# A nanobody on the helices of a Vulcanisaeta GINS protein

The starting design was a 121-residue nanobody, modelled against a mostly helical surface of a DNA replication complex GINS family protein from an unclassified Vulcanisaeta. It engaged that surface with its framework as well as all three CDR loops. Every structure and binding outcome described here was computed, and none was measured.

Target sequence, possibly one domain of the protein: MLEVLIKRGVASLLDEDKIGSEEILKRVWLENRAPSELRELPRDFYVRARLSMVGGDQRSVRIYAQQLRELAQLRLRKILTLLAVNPGIADSRDFLDKLTIEEEELVKSIAPIIREFLNAVVGLQ

Starting nanobody: QVQLVESGGGLVQAGGSLRLSCAASGYTSSIEQIGWFRQAPGKEREGVAAMIISVGEPLYADSVKGRFTISRDKGKNTVYLQMDSLKPEDTATYYCAAYILTSDGGLKIQWGQGTQVTVSS

Modelled complex:
């Protein structure tokens, strides 16, 4: 009984939270539509996308993964550009609210490194 | 190896209409998404409308919703942009763009040469 309830709950959650290829392509288009503007993604978007590949055939999963990689790389370029201009944006609620969990972890890891680099370049501590 | 050829641009008075065409040729089965971008002088290129091939779903920029309609002739691999109620701020070079699935599973954007749309006040 418990295993059946967990499986039904998991299946229901996965179905409701599943992200189709068309949503990935829509998100890619949104990022390319205004290249200087980072679009908001739900915090769990990449987790739900990875879970959406479970059970797919090999070709479909490969295509989906590459579309997802394209989206992530478009966003990464924008995030890194913003951090390079102003690493203090890592403390902005407005900026962080646009990020997934993975992207926020990346920003928190990289921003101090960028600050230290820039301080070292100009001789400050 | 996908080629995109735009046509239908021109000069039109504000409030008028134009219909752009984009004929796709070559390995068109690799097209995942096709649509239109535009660029005005001194501005960055922006997405106008697109169609996701797998589901036939149109996408529109907010600035053109209700005025522009994207459609597709599946048999001829041609995408159209019907532009109604045109405004001077719609003046731009319009580019057909296709998201192509590459042989290594990636995506690339193939661009057309562009067609000029000029809306006079």

Residues are numbered sequentially along each chain, without an antibody numbering scheme. Target Trp29 was surrounded by binder Gln33, Phe37, Ala50 and Leu59. Along the same helix, binder Ile52 lay across target Glu22, Leu25 and Lys26, and binder Tyr99 met target Val28. In CDR3, Leu101 reached target Ile63, and Leu107 reached target Gln67 and Glu70. The framework added hydrogen bonds, from Glu44 to target Ser36 and from the Gly47 backbone to that of target Arg33.

## CDR3 and Ile52 of CDR2

The first design carried p.Tyr99Asn/p.Asp104Gln, both in CDR3. Tyr99 had rested on target Val28, while Asp104 had only grazed target Arg62. Predicted affinity after these mutations was reduced, and the starting design was kept. The variant could not be placed reliably on the target, so its contacts were unknown. Losing a broad aromatic surface beside a valine seemed the likelier cause, though the mutations were not separated.

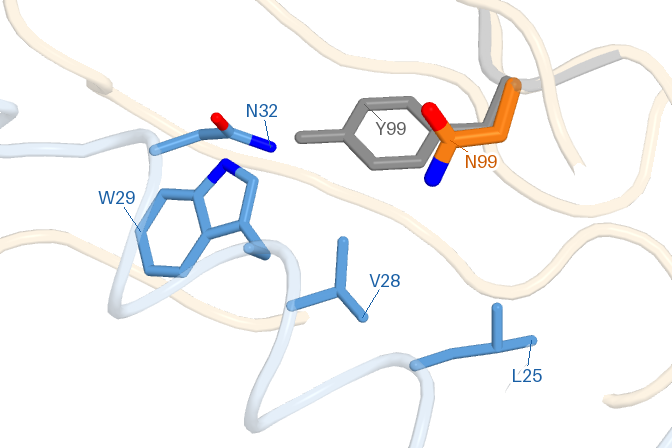
Binder p.Tyr99Asn is overlaid on the earlier pose near target Leu25, Val28, Trp29 and Asn32, with the old side chain gray, the new one orange and target residues blue. Throughout, dashed lines are the polar contacts of just the one model drawn; the text goes by what most predictions agree on, which may be fewer bonds.

Next, p.Ile52Thr/p.Tyr99Ile was examined, changing the CDR2 residue spanning target Glu22, Leu25 and Lys26 along with the ring on target Val28. Modelled binding was diminished, and the pair was dropped. No dependable binding geometry emerged. Threonine offers less nonpolar surface than isoleucine, and isoleucine lacks tyrosine's reach and hydroxyl, so either could have loosened the fit.

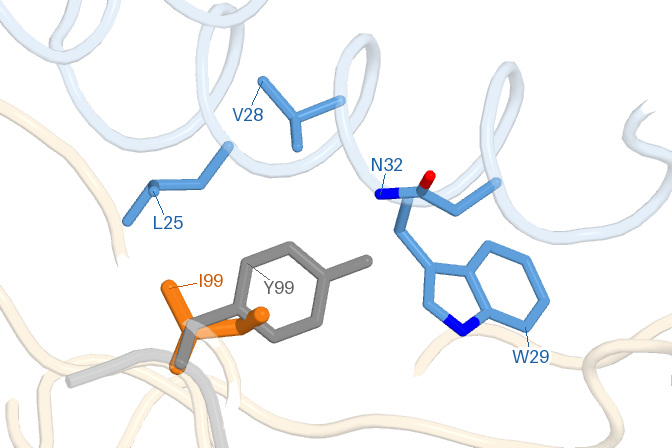
Binder p.Tyr99Ile is superimposed on the earlier pose beside target Leu25, Val28, Trp29 and Asn32.

The mutation p.Gly106Ala added a methyl group where CDR3 brushed target Gln66. The binder bearing it was predicted to engage the target more tightly than the starting design, and it became the best design so far. Ala106 still only brushed Gln66, but binder Gln33 gained a hydrogen bond to the backbone of target Leu25. The local contact did not explain the gain; alanine may have steadied the loop by restricting its backbone.

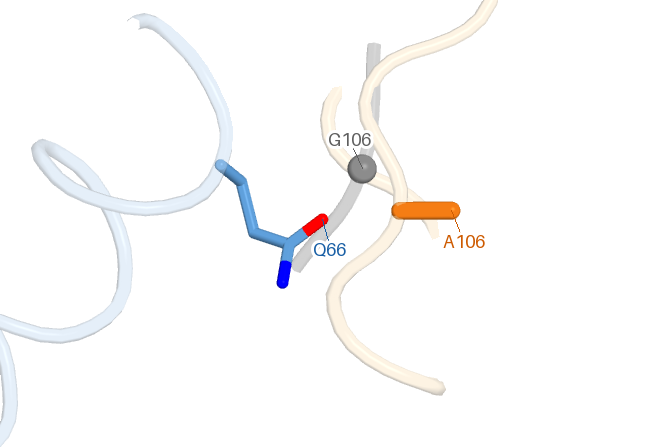
Binder p.Gly106Ala is shown beside target Gln66.

On that background, p.Ile52Val/p.Tyr99Phe trimmed a carbon from one side chain and a hydroxyl from the other. Ile52 had still covered target Glu22, Leu25 and Lys26, while Tyr99 by now lay against target Val28 and Glu70 and hydrogen-bonded to target Asn32 and Glu70. The calculation suggested much poorer binding, and neither mutation was kept. The variant's position on the target was uncertain. Phenylalanine cannot make those hydrogen bonds and valine covers less of the helix, so both were plausible contributors.

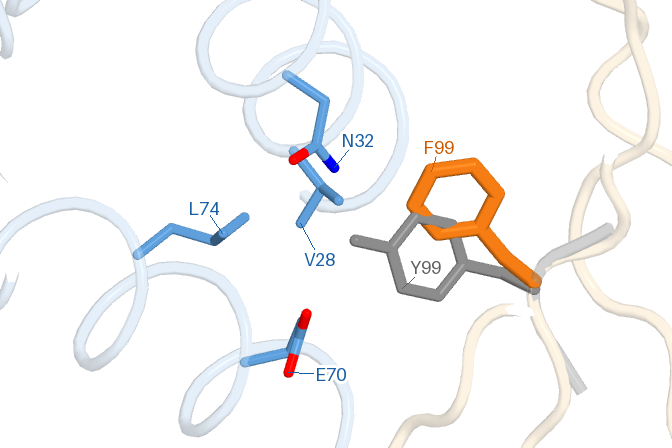
Binder p.Tyr99Phe is laid onto the earlier pose among target Val28, Asn32, Glu70 and Leu74.

Further along CDR3 came p.Leu101Thr/p.Gly105Ser. Leu101 had leaned on target Ile63, and Gly105 had made glancing contact with target Gln66. Computed affinity improved, and both mutations joined Ala106 in the best design so far. Thr101 retained the Ile63 contact, and Ser105 settled against target Arg62 and Ile63. Binder Glu44 also reached target Pro35, and binder Leu107 reached target Leu25. The small polar residues may have seated the loop more closely on this partly polar helix, although neither could be credited alone.

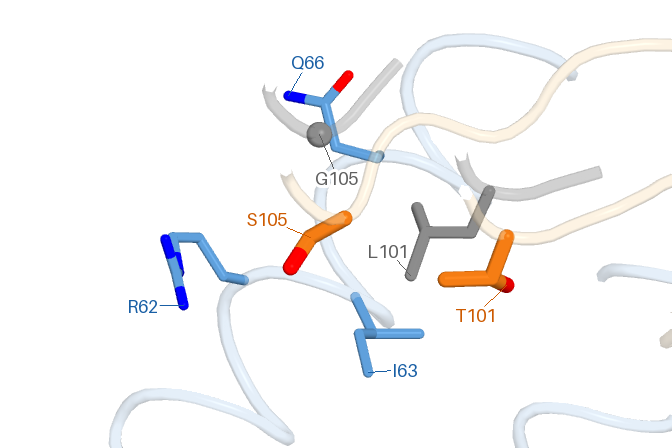
Binder p.Leu101Thr/p.Gly105Ser is shown with target Arg62, Ile63 and Gln66.

## CDR1 and CDR2 around target Leu25 and Lys26

The following design was p.Glu32Asn/p.Gly56Ser. In CDR1, Glu32 had rested against target Leu25, whereas Gly56 in CDR2 had no lasting contact. Predicted binding was essentially unaffected, and the pair was not adopted. The new asparagine still met Leu25. Binder Ser105 gained a hydrogen bond to target Arg62, while binder Tyr99 lost both its hydrogen bond and its packing with target Glu70. These shifts may have offset one another, and a negative charge at binder position 32 appeared dispensable.

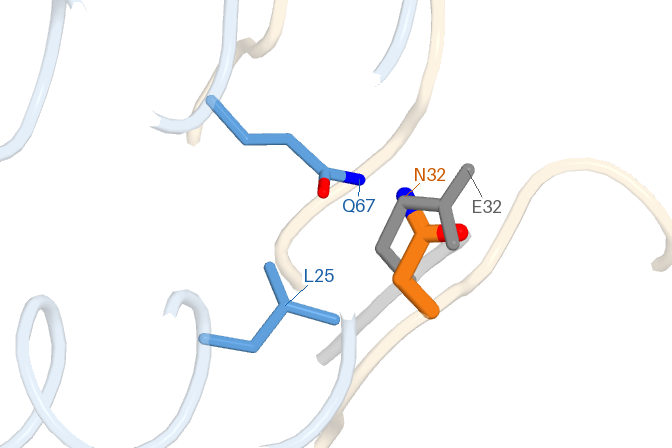
Binder p.Glu32Asn is drawn with target Leu25 and Gln67.

With p.Glu57Gln, an amide replaced the CDR2 carboxylate that had formed a salt bridge with target Lys26. This binder was expected to engage the target about as tightly as the best design so far, which kept its place. Gln57 made only faint contact with the lysine. The salt bridge apparently contributed little net stability, as often happens when water competes for both charges.

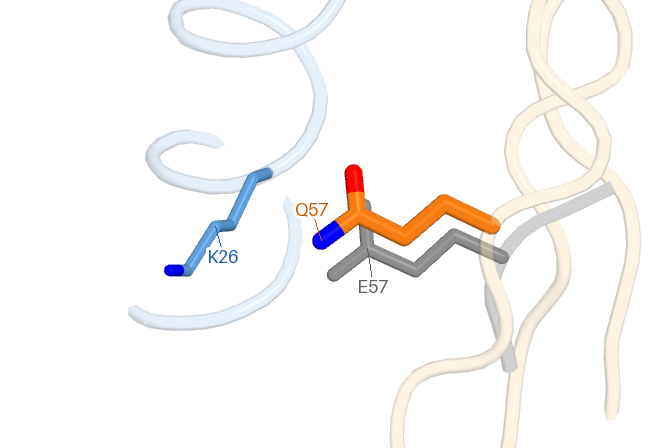
Binder p.Glu57Gln appears next to target Lys26.

Nearby in CDR2, p.Leu59Asn changed a side chain that had lain against target Lys26 and Trp29. Modelling suggested far poorer binding, so leucine stayed. There was no trustworthy arrangement from which to read new contacts. Leucine suits an indole ring and the aliphatic stem of a lysine, and a polar amide of similar size probably could not replace that hydrophobic cover.

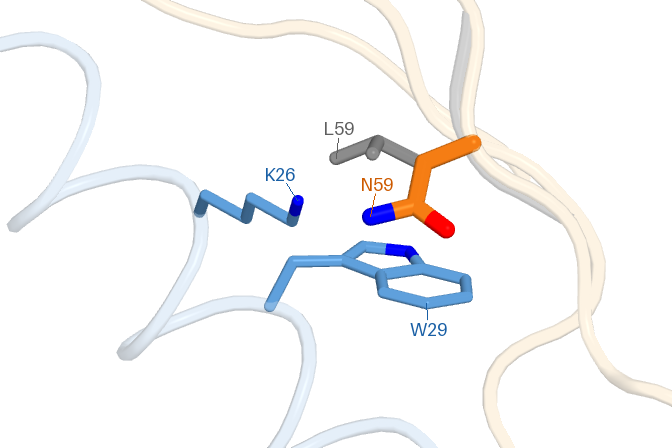
Binder p.Leu59Asn is overlaid on the earlier pose with target Lys26 and Trp29.

The mutation p.Glu32Gly removed the CDR1 side chain that had touched target Leu25. Predicted affinity was sharply reduced, and the mutation was discarded. Glycine scarcely reached Leu25, and binder Leu107 lost that contact too. Binder Tyr99 parted from target Glu70, while binder Phe37 gained contact with target Trp29. Since the asparagine design had lost the Glu70 contacts without penalty, the likelier explanations were an uncovered Leu25 or a more mobile CDR1.

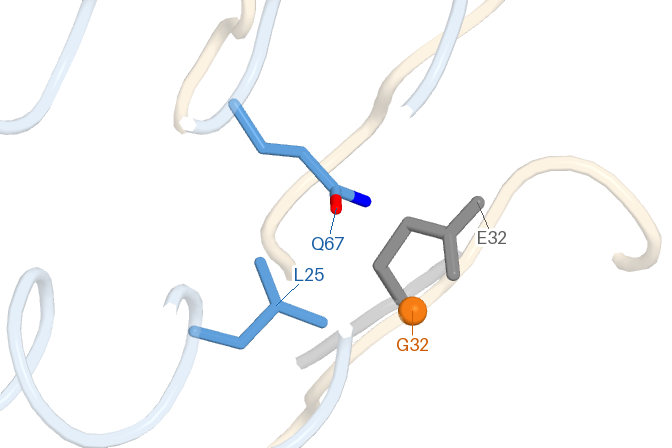
Binder p.Glu32Gly is shown near target Leu25 and Gln67.

## Along the target helix from Glu22 to Asn32

Then p.Tyr99Gln was examined alone, replacing the residue that had contacted target Val28 and Glu70 and hydrogen-bonded to target Asn32 and Glu70. Computed binding was greatly diminished, and tyrosine was retained. The modelled complex was too uncertain to interpret. Glutamine can form hydrogen bonds but has no rigid ring, so the result was consistent with a site that favored an aromatic surface carrying a well-placed polar tip.

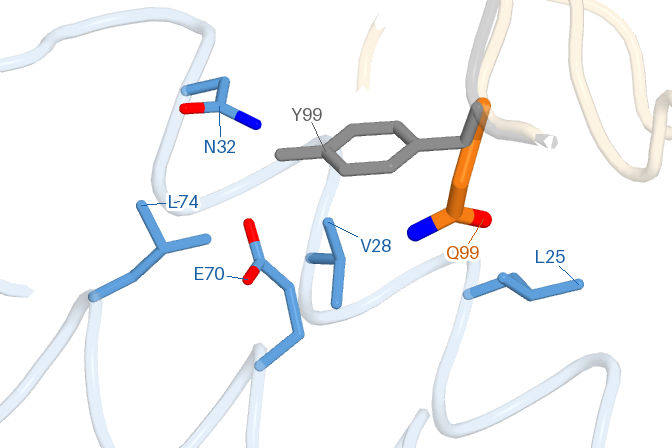
Binder p.Tyr99Gln is superimposed on the earlier pose amid target Leu25, Val28, Asn32, Glu70 and Leu74.

In CDR2, p.Val55Phe enlarged a residue that had sat against target Glu22. The binder bearing it was predicted to engage the target less tightly than the best design so far, and it was set aside. Despite its size, Phe55 only skimmed Glu22. The ring perhaps could not occupy the space that suited the compact valine.

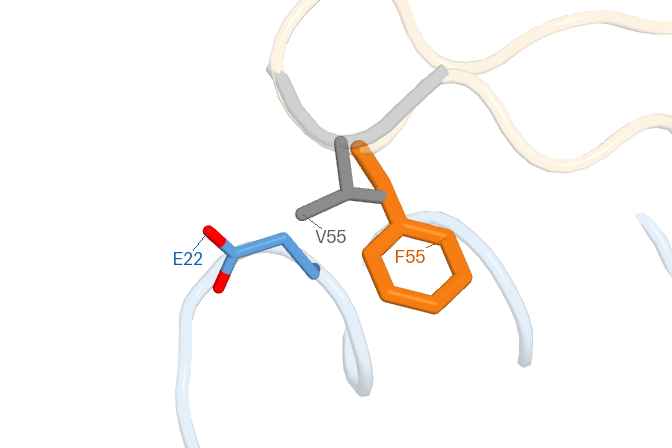
Binder p.Val55Phe is drawn beside target Glu22.

The design p.Gln33Val/p.Ile34Val altered neighboring CDR1 residues. Gln33 had hydrogen-bonded to the backbone of target Leu25 and leaned on target Trp29; Ile34 had no persistent target contact. The calculation suggested better binding, and both mutations were carried forward. Val33 pressed against Leu25, while Val34 still made no consistent contact. Binder Phe37 and Tyr99 gained packing with target Trp29, and binder Leu107 with target Val28. Meanwhile, binder Glu44 left target Pro35, and Tyr99 gave up its contacts with target Glu70. Closer hydrophobic packing seemed to outweigh the lost hydrogen bonds, though an indirect contribution from Val34 could not be excluded.

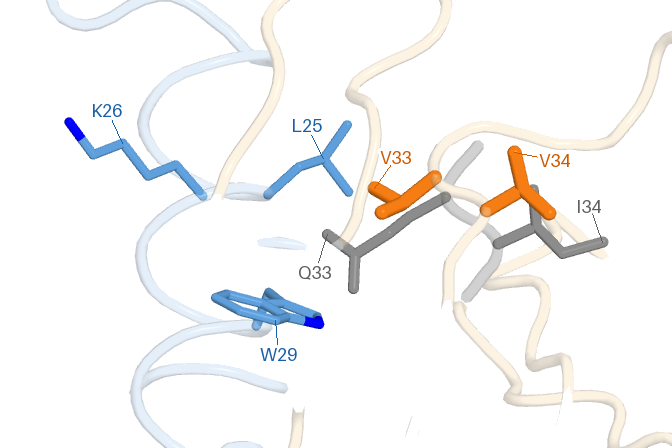
Binder p.Gln33Val/p.Ile34Val is shown with target Leu25, Lys26 and Trp29.

Back in CDR2, p.Ser54Ile replaced a small polar residue that had lightly touched target Glu22. Expected affinity fell steeply, and serine was kept. The variant had no reliable placement, and so slight an original contact did not explain the loss. A bulky, branched side chain may have crowded the helix or distorted the loop.

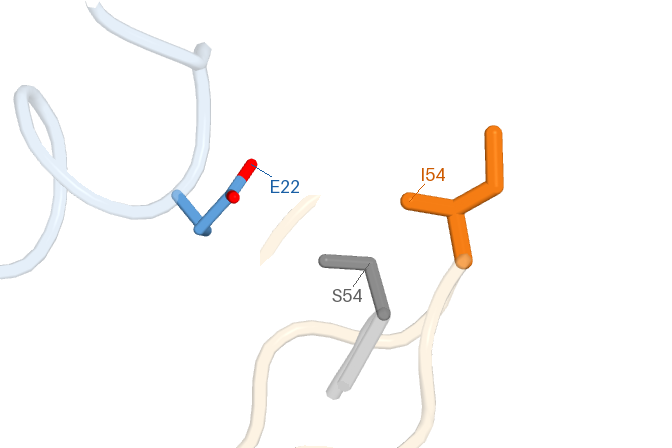
Binder p.Ser54Ile is laid onto the earlier pose near target Glu22.

The pair p.Ser54His/p.Tyr99Ile changed that same serine at the edge of target Glu22, together with the tyrosine that now rested on target Val28 and Trp29 and hydrogen-bonded to target Asn32. Predicted binding was severely diminished, and the pair was rejected. Again, no convincing complex was obtained. Earlier replacements at both positions had fared poorly, so added bulk in CDR2, loss of the tyrosine or both could have been responsible.

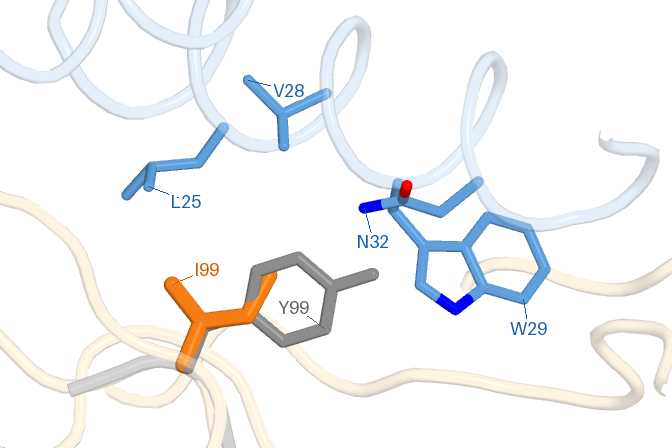
Binder p.Tyr99Ile is overlaid on the earlier pose with target Leu25, Val28, Trp29 and Asn32.

With p.Glu32Trp/p.Glu57Asp, the binder residue on target Leu25 grew larger and the one paired with target Lys26 grew shorter. This binder was modelled as engaging the target far less tightly than the best design so far, and it was not kept. Trp32 reached both Leu25 and target Ile63, but Asp57 held no stable contact, and binder Leu107 lost target Val28. Because losing the salt bridge had been tolerated with glutamine, displacement of CDR3 by the indole was a reasonable suspicion, though aspartate could have carried its own cost.

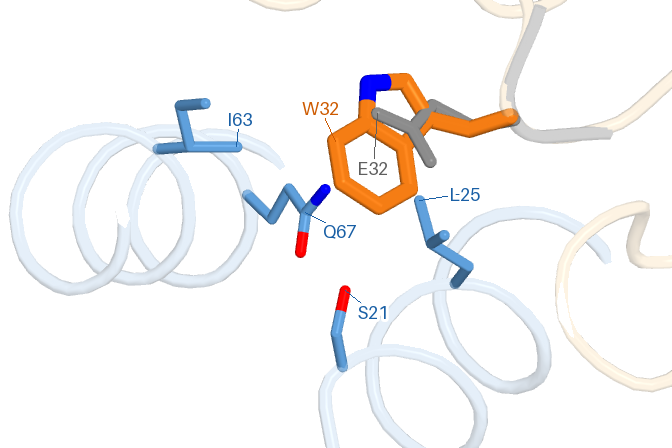
Binder p.Glu32Trp is shown among target Ser21, Leu25, Ile63 and Gln67.

## The interface as a whole

The best design overall carried p.Gln33Val/p.Ile34Val/p.Leu101Thr/p.Gly105Ser/p.Gly106Ala. Its predicted binding was far better than that of the starting design, with moderate confidence in the modelled interface.

Final nanobody: QVQLVESGGGLVQAGGSLRLSCAASGYTSSIEVVGWFRQAPGKEREGVAAMIISVGEPLYADSVKGRFTISRDKGKNTVYLQMDSLKPEDTATYYCAAYITTSDSALKIQWGQGTQVTVSS

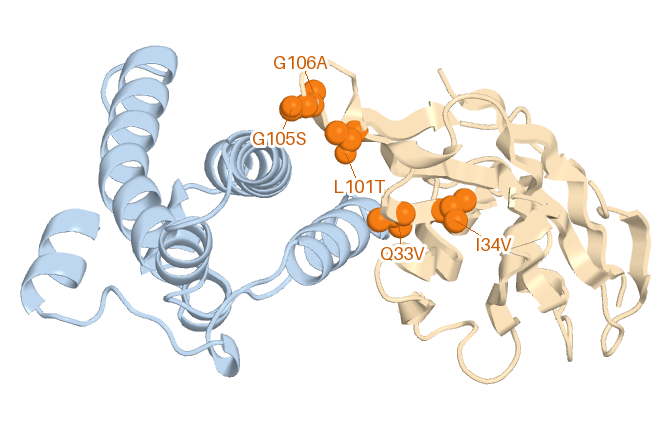
The whole final complex is shown with the target pale blue, the binder pale orange and the side chains that differ from the start as orange spheres.

The predictions favored close hydrophobic cover of target Leu25, Val28 and Trp29. On the binder, the clearest preferences were tyrosine at 99, with its ring and its hydrogen bond to target Asn32, and nonpolar leucine at 59. Valines at 33 and 34 were favored as a pair, and Ile52 looked worth keeping, although it was never changed alone. Facing target Arg62, Ile63 and Gln66, the preferred CDR3 residues were small: Thr101 with Ser105, and Ala106. Binder Phe37, Glu44, Gly47 and Ala50 also made contacts but were never varied.

The predictions disfavored replacing binder Tyr99, putting a polar amide at 59, or adding bulk at 54 and 55 beside target Glu22. Binder position 32 appeared to suit a medium-sized side chain, glutamate or asparagine, over glycine or probably tryptophan. The salt bridge to target Lys26 and the hydrogen bond to target Glu70 seemed expendable, provided the nonpolar fit around target Leu25 and Trp29 was preserved.